Client: The target is carbon monoxide dehydrogenase subunit G from Sulfuracidifex.

Target sequence: MELQGEEKIKDDTKLIEFLSKKENLICCIPGVVEKDGDKFLSKTKVGFISLELKGEIKDFQVDGNKFINVIEIQGAGMEITVKTTLEVEKMILKWKVEYQAEGGLAQSFKKIIDSQAEKVAKDIINCSLQKSGALS

Starting nanobody, numbered sequentially: EVQLVESGGGLVQAGGSLRLSCAASGFTISRNVMTWYRQAPGKEREWVAAIISGDLIDYADSVKGRFTISRDNSKNTVYLQMNSLKPEDTAVYYCNVYIFRNGRLVKEYWGQGTQVTVSS

Predicted complex (target, then binder):
């Protein structure tokens, strides 16, 4: 599954500085209640179901204005791998999220995962824009 | 004690309809993941449809548009309305629940299954 989008921003440099720090990524993940280095615990609500999810940043690459991270999430009888690609250039943030869910509940949760992936991606982007001061 | 009891299976001609029921006890269906699976002889179990709290519903591509999952919370019962049945729908249909506590999957329960046979 793949999601992508673009956001207009007012400051490339501030956003690049923000996105270069791994801790800033974790701080913008919705529902994080505990963190320890690359690992975090998130509690999130999908419909009426509250879920506890364990996450870990497995890869975090910064190459000038390009950013790649890989997060592995475990919980709800599943393992979800999320790859995020970001590029900041000419007052535009381009983003792409690729995700795959495996495990016994992956099919039962497919529609939820797809809906939540879009919402979470947009929430993380907006949080990053606000906290960096790059929101236009 | 958690129990799931399927009913409504039977023999039907191609193009016909059946409604399966899954009566649940020992837990509240509206707060858990309720799923239908099916298994044809000699094949692996196949996910068919799920209904999750808040009316989140999804279907396997092979049944989309023909099958409708629903629930009646007052009867603690989940239904599978199967229309335009085909011989390839012949299987034992199982009701399943995934129980969550404190945001974690803690238990999975299965019904006994009900046979659906579609003849040409």
């Amino acid at each position: 599954m793949e999601l992508q989008g673009e956001e207009k921003i007012k400051d490339d440099t501030k956003l690049i500085e923000f996105l270069s720090k791994k801790e800033n990524l974790i701080c913008c993940i919705p529902g994080v209640v505990e963190k320890d280095g690359d690992k975090f615990l998130s509690k999130t609500k999908v419909g009426f179901i509250s879920l506890e999810l364990k996450g870990e940043i497995k890869d975090f690459q910064v190459d000038g204005n390009k950013f790649i991270n890989v997060i592995e999430i475990q919980g709800a009888g599943m393992e979800i791998t999320v790859k995020t690609t970001l590029e900041v250039e000419k007052m535009i943030l381009k983003w792409k999220v690729e995700y795959q869910a495996e495990g016994g509940l992956a099919q039962s949760f497919k529609k939820i995962i797809d809906s939540q992936a879009e919402k979470v991606a947009k929430d993380i982007i907006n949080c990053s824009l606000q906290k960096s001061g790059a929101l236009s | 004690e958690v129990q799931l009891v399927e009913s409504g299976g039977g023999l039907v001609q191609a193009g016909g309809s059946l409604r399966l029921s899954c009566a649940a006890s020992g837990f509240t269906i509206s707060r858990n993941v309720m799923t239908w699976y099916r298994q044809a002889p000699g094949k692996e179990r196949e996910w068919v449809a799920a209904i999750i709290s808040g009316d989140l519903i999804d279907y396997a591509d092979s049944v989309k548009g023909r099958f409708t999952i629903s629930r009646d919370n007052s009867k603690n019962t989940v239904y599978l309305q199967m229309n335009s049945l085909k011989p390839e729908d012949t299987a034992v249909y199982y009701c399943n629940v995934y129980i969550f506590r404190n945001g974690r999957l803690v238990k999975e329960y299965w019904g006994q299954g009900t046979q659906v046979t579609v003849s040409s």

Consultant: Every structure and effect on binding here is a computed prediction, presumably a reasonable guess, but not a measurement.

Client: What does Ile57Thr do in the binder's CDR2?

Consultant: It is predicted to be tolerated, with no real change, so we keep the starting design. Both residues hydrogen-bond to target Lys111 through their backbone, which probably explains why the side chain can become smaller and more polar at no cost.

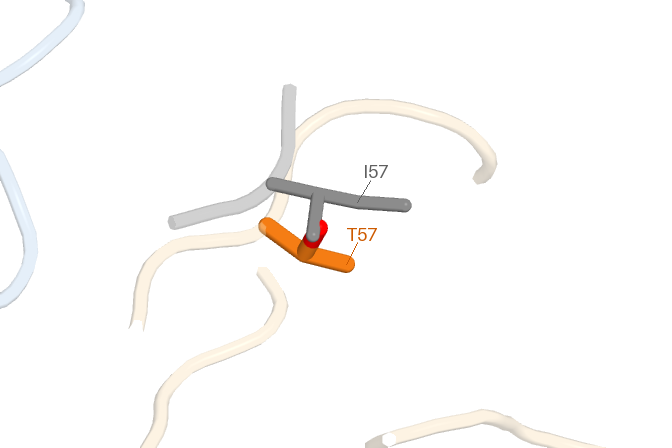
Ile57Thr, with no target residue near enough to draw; close-ups show the old side chain in gray, the new in orange and target residues in blue. Dashes in these pictures mark polar contacts in a single prediction; the description keeps to bonds found in a majority of the models.

Client: And Tyr98Ala, in CDR3?

Consultant: This mutant is a far better predicted binder and becomes the best design so far. Alanine rests against target Leu105, as tyrosine did, so the contacts alone don't explain the gain. One possibility is that the large ring crowds the leucine, while a methyl group lets it settle comfortably.

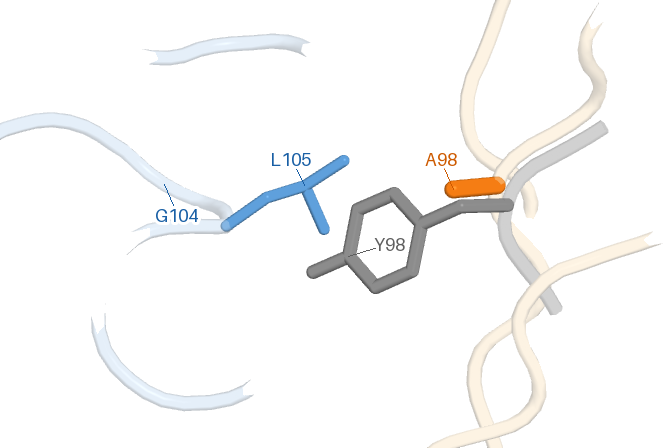
Tyr98Ala beside target Gly104 and Leu105.

Client: Keeping Ala98, what about Gly103Ile with Glu108Met, both in CDR3?

Consultant: The pair is predicted to be very damaging. Binder Gly103 makes a backbone-to-backbone hydrogen bond with Glu52 on a target strand. Isoleucine lies against target Ser50, Leu51 and Glu52 but lacks that bond. Binder Phe100 also loses its packing against target Phe109, and binder Arg104 against Glu52, suggesting that the branched side chain displaces the loop. Binder residue 108 only grazes target Leu105 either way, though its share of the loss is unknown.

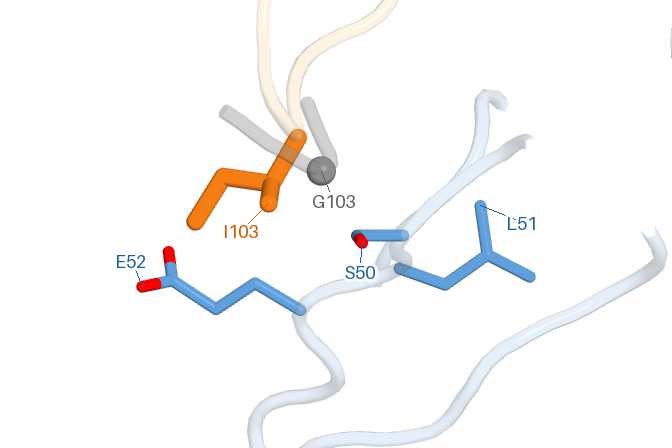
Gly103Ile with target Ser50, Leu51 and Glu52.

Client: How does Ser53Tyr in CDR2 fare together with Gly103Phe?

Consultant: That mutant is much less likely to bind, by the model. Tyrosine keeps serine's contacts with target Phe48 and Ile49, adding packing against Gly47 and a hydrogen bond to the Ile49 backbone. Phenylalanine preserves the backbone bond to target Glu52 and covers Lys43 and Ser50 through Glu52. These added contacts don't account for the loss; fitting the rings in may cost more than they return.

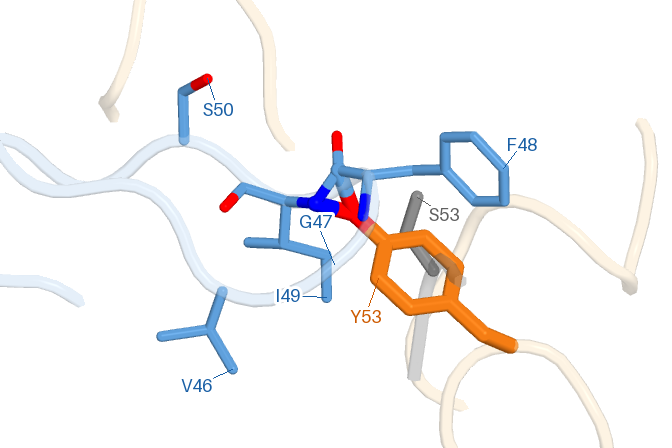
Ser53Tyr alongside the target stretch from Val46 to Ser50.

Client: Suppose Arg31Trp in CDR1 is paired with Gly103Asp.

Consultant: Together they are predicted to destabilize the complex greatly. Arginine only brushes target Phe48 and Ile49, whereas tryptophan leans on Phe48. Aspartate forms a salt bridge with target Lys43, touches Ser50 through Glu52 and retains the backbone bond. Both look reasonable as chemistry, so the cause is unclear and neither swap can be singled out.

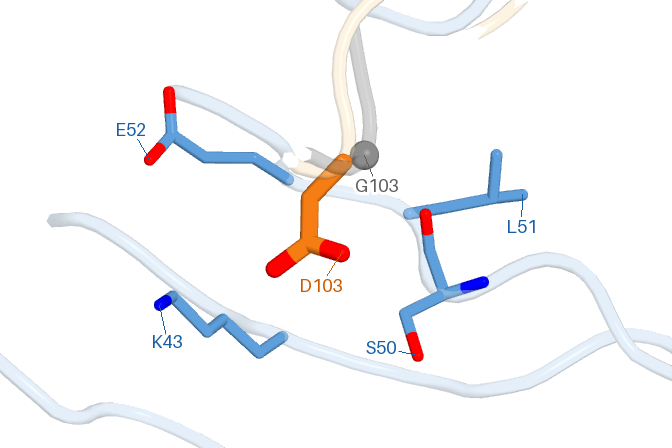
Gly103Asp with target Lys43, Ser50, Leu51 and Glu52.

Client: What about Ile52Leu in the binder's CDR2 and Leu105Tyr in its CDR3?

Consultant: They give a poorer predicted binder. The new leucine keeps isoleucine's contact with target Phe109 and adds Ile112. Tyrosine still meets the target's own Leu105 and extends to Ala76 and Gly77. No contact disappears to explain the result, although altered branching or a partly buried hydroxyl could fit this nonpolar surface less well.

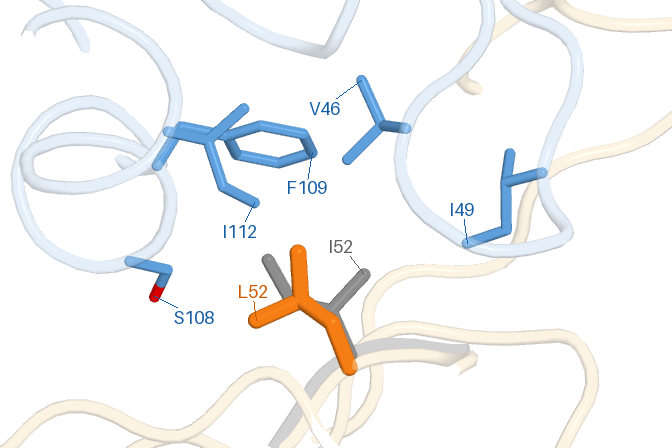
Ile52Leu among target Val46, Ile49, Ser108, Phe109 and Ile112.

Client: And Gly54Asp in CDR2 with Arg104Leu in CDR3?

Consultant: These swaps are predicted to be damaging. Leucine still touches target Glu52 but, being uncharged, gives up arginine's salt bridge to it. Glycine skims target Gly47 and Phe48, while aspartate finds no lasting partner. Next door, binder Ser53 loses its hydrogen bond to the target Phe48 backbone and its packing against Ile49. Either loop could be responsible.

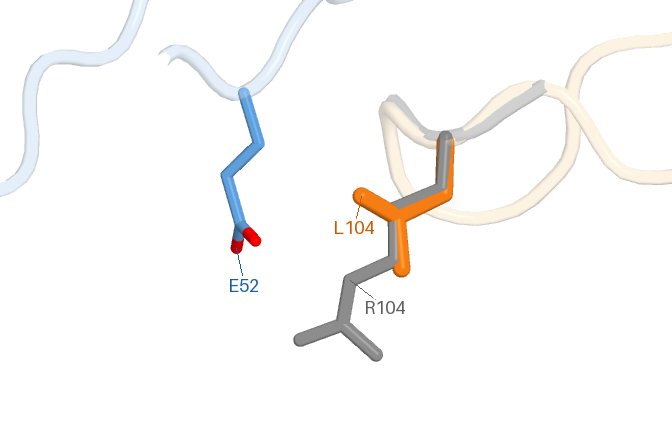
Arg104Leu next to target Glu52.

Client: What if those positions take Gly54Thr and Arg104Tyr?

Consultant: By the model, this mutant is also less likely to bind than the best design so far. Tyrosine lies against target Glu52 and offers a hydrogen bond in place of the salt bridge. Threonine has no consistent target contact. Binder Ile52 gains target Val46, but binder Ser53 again loses its Phe48 bond and Ile49 packing, hinting that a side chain at 54 disturbs its neighbour.

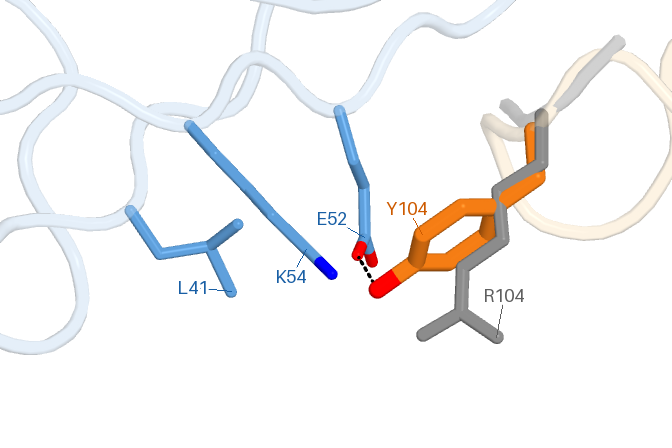
Arg104Tyr with target Leu41, Glu52 and Lys54.

Client: How about Arg31Tyr with Gly54Met?

Consultant: The combination is predicted to destabilize the complex. Tyrosine settles against target Phe48, which arginine hardly reached, and binder Gly103 gains a backbone bond to target Ser50. Methionine, however, doesn't engage the target, and binder Ser53 loses the same interactions. Since charged, polar and nonpolar replacements all share that effect, I suspect the loop's shape here depends on glycine's flexibility.

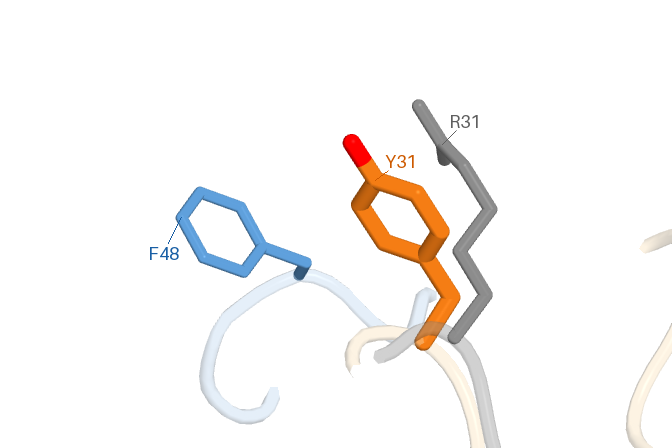
Arg31Tyr beside target Phe48.

Client: What happens with Ser53Met and Leu56Asp, both in CDR2?

Consultant: They are predicted to be advantageous, and both join Ala98 in the best design so far. Methionine trades serine's hydrogen bond and packing at target Phe48 for a nonpolar patch formed by Val46, Ile49 and Phe109. Aspartate touches target Ile112 as leucine did, and binder Ile52 picks up target Ser108. A flexible hydrophobic chain filling that patch is a plausible reason, but the swaps come together and share the credit.

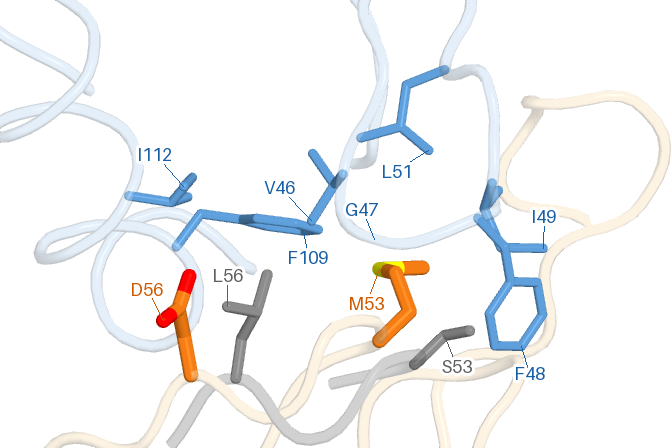
Ser53Met and Leu56Asp with target Val46 through Ile49, Leu51, Phe109 and Ile112.

Client: From there, what do Gly54Asn and Gly103Ser do?

Consultant: The result is a poorer predicted binder. Asparagine makes firmer contact with target Gly47 than glycine did. Serine keeps the backbone bond to target Glu52, touches Leu51 and Glu52, and hydrogen-bonds to the Ser50 backbone. Binder Leu105 also gains target Ala76. Against all that, binder Met53 comes away from target Phe109, which may matter more.

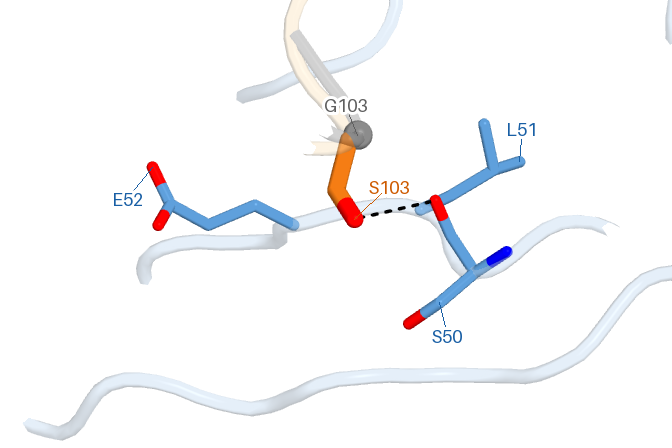
Gly103Ser with target Ser50, Leu51 and Glu52.

Client: And Gly54Arg alone?

Consultant: That swap is predicted to be damaging. Where glycine lightly touched target Gly47, arginine lies against Phe48, and binder Met53 again parts from target Phe109. The new contact may come at the expense of better hydrophobic packing next door.

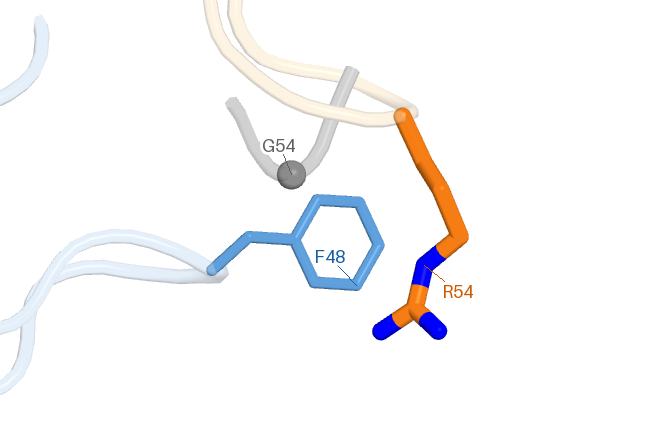
Gly54Arg near target Phe48, with the old binder laid onto the new pose.

Client: What about Gly54Asn alone?

Consultant: It is predicted to be tolerated, about level with the best design so far, which stays as it is. Asparagine now meets target Val46, and binder Met53 keeps its hold on target Phe109. Glycine is therefore not essential at 54 in this background. This also points to Gly103Ser, alone or in combination, as the trouble in the earlier pair.

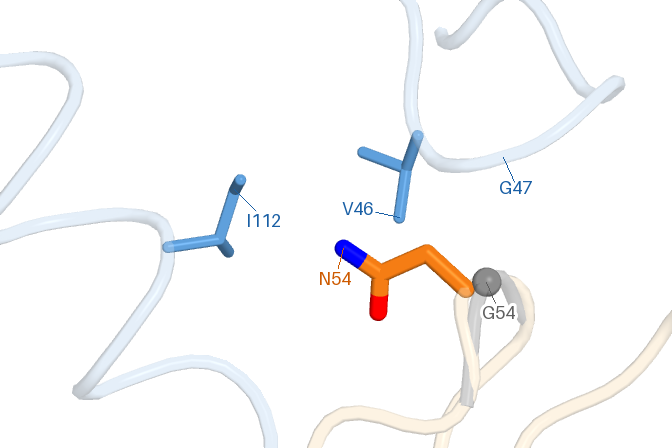
Gly54Asn with target Val46, Gly47 and Ile112.

Client: How does Arg31Trp do with Ile57Leu?

Consultant: The model makes this mutant far less likely to bind. Tryptophan replaces a glancing contact with target Ile49 by packing against both Phe48 and Ile49. Meanwhile leucine loses the backbone hydrogen bond to target Lys111, and binder Met53 slips off target Phe109. Both mutants carrying Trp31 fare very badly, which makes it suspect, though each has a second swap.

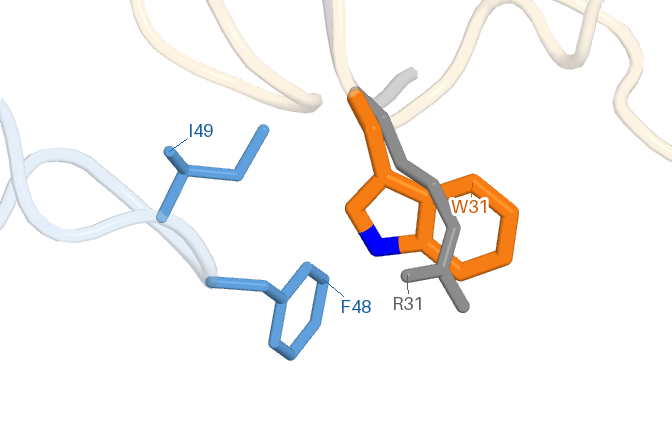
Arg31Trp beside target Phe48 and Ile49.

Client: And Ser30Gln in CDR1 with Ala98Val?

Consultant: They are predicted to destabilize the complex severely. Binder residue 30 has no regular target contact before or after. Valine touches target Leu105 as alanine did, but the binder's own Leu105 loses that same partner, and binder Met53 loses target Phe109. Extra bulk at 98 may prop the surfaces apart, which would fit the tyrosine result, although Gln30 could contribute.

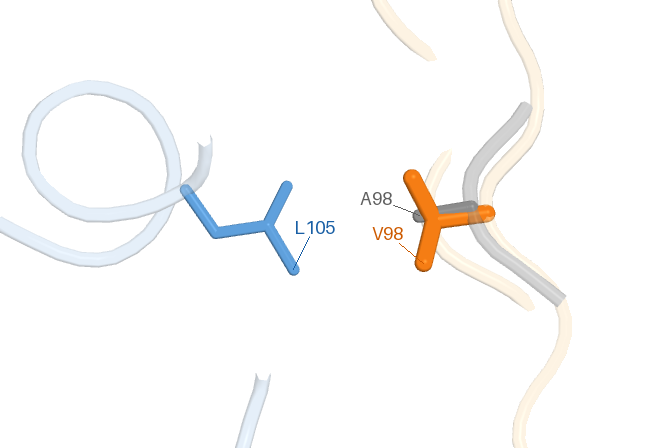
Ala98Val against target Leu105.

Client: What does Ile52Ala do in the binder?

Consultant: It makes a much poorer predicted binder. Isoleucine nestles against Ser108, Phe109 and Ile112 on the target helix, while alanine scarcely reaches Ser108 and Ile112 and misses Phe109. As a single swap, it shows this side chain matters to the prediction, probably because trimming it leaves a hydrophobic gap.

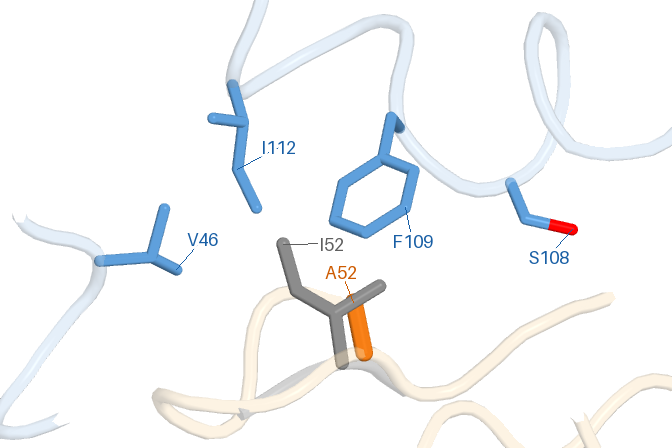
Ile52Ala with target Val46, Ser108, Phe109 and Ile112.

Client: What about Gly54Asn together with Asp58Asn in CDR2?

Consultant: This pair is predicted to stabilize the complex, and both swaps enter the best design so far. Binder Asn54 again meets target Val46. Aspartate at 58 only skirted target Lys110 and Lys111, whereas asparagine, whose amide can donate a hydrogen bond, bonds to the target Ser108 backbone. In exchange, binder Thr35 loses its hydrogen bond to Ser108, binder Trp47 its packing there, and binder Ile52 its contact with target Ile112. Since Gly54Asn alone is neutral, Asp58Asn likely supplies the gain, at least alongside Asn54.

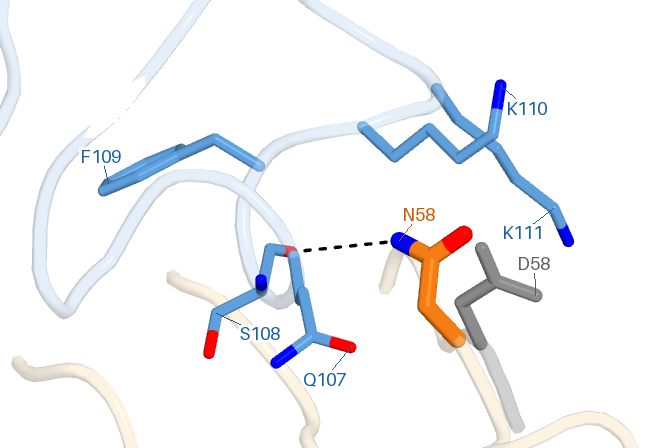
Asp58Asn beside the target stretch from Gln107 to Lys111.

Client: And Ala50Thr in the binder's CDR2 with Leu105Phe in its CDR3?

Consultant: They are predicted to be highly damaging. Beforehand, binder Ala50 sits against target Ser108, and binder Leu105 against target Leu105. The mutant cannot be placed on the target with confidence, so there are no reliable new contacts to interpret. Both side chains grow, but crowding is only a guess.

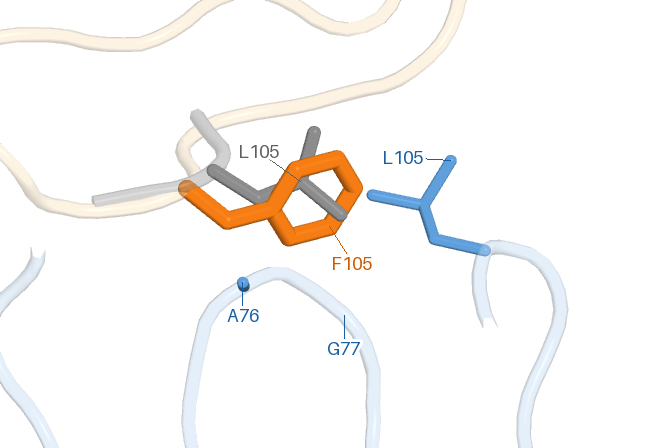
Binder Leu105Phe with target Ala76, Gly77 and Leu105.

Client: Which design comes out best overall?

Consultant: The one with Ser53Met, Gly54Asn, Leu56Asp, Asp58Asn and Tyr98Ala. It is a far better predicted binder than the start, and its interface is modelled with confidence.

Final sequence: EVQLVESGGGLVQAGGSLRLSCAASGFTISRNVMTWYRQAPGKEREWVAAIIMNDDINYADSVKGRFTISRDNSKNTVYLQMNSLKPEDTAVYYCNVAIFRNGRLVKEYWGQGTQVTVSS

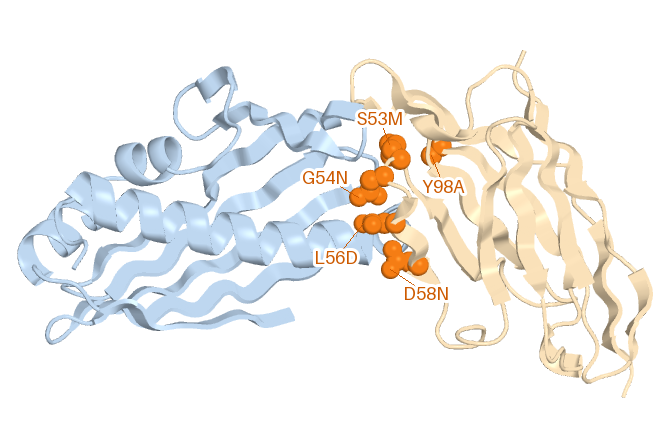
The whole final complex, with the target pale blue, the binder pale orange and side chains that differ from the start as orange spheres.

Client: So what does this target want from a binder?

Consultant: The predictions favor closely fitted nonpolar side chains around target Leu105 and Phe109. On the binder, that means a small alanine at 98, isoleucine at 52 rather than alanine or leucine, and Met53, introduced with Asp56, spanning target Val46, Ile49 and Phe109. Binder Ala50 and Leu105 add to this surface, as do Val33, Trp47 and Phe100, which are never varied here.

Around that core they favor well-placed polar groups: binder Asn58 bonding to the target Ser108 backbone, the backbone of binder residue 57 bonding to target Lys111, and binder Gly103 and Arg104 holding target Glu52 by a backbone bond and a salt bridge. Binder position 54 accepts glycine or asparagine.

They argue against bulk at binder 98, arginine at 54, and changes that pull Met53 off target Phe109. Replacing binder Gly103 or Arg104, or putting an aromatic ring at 31, also looks unfavorable, though that evidence comes only from paired swaps. Adding contacts is not enough, since several mutants that touch more of the target are poorer predicted binders.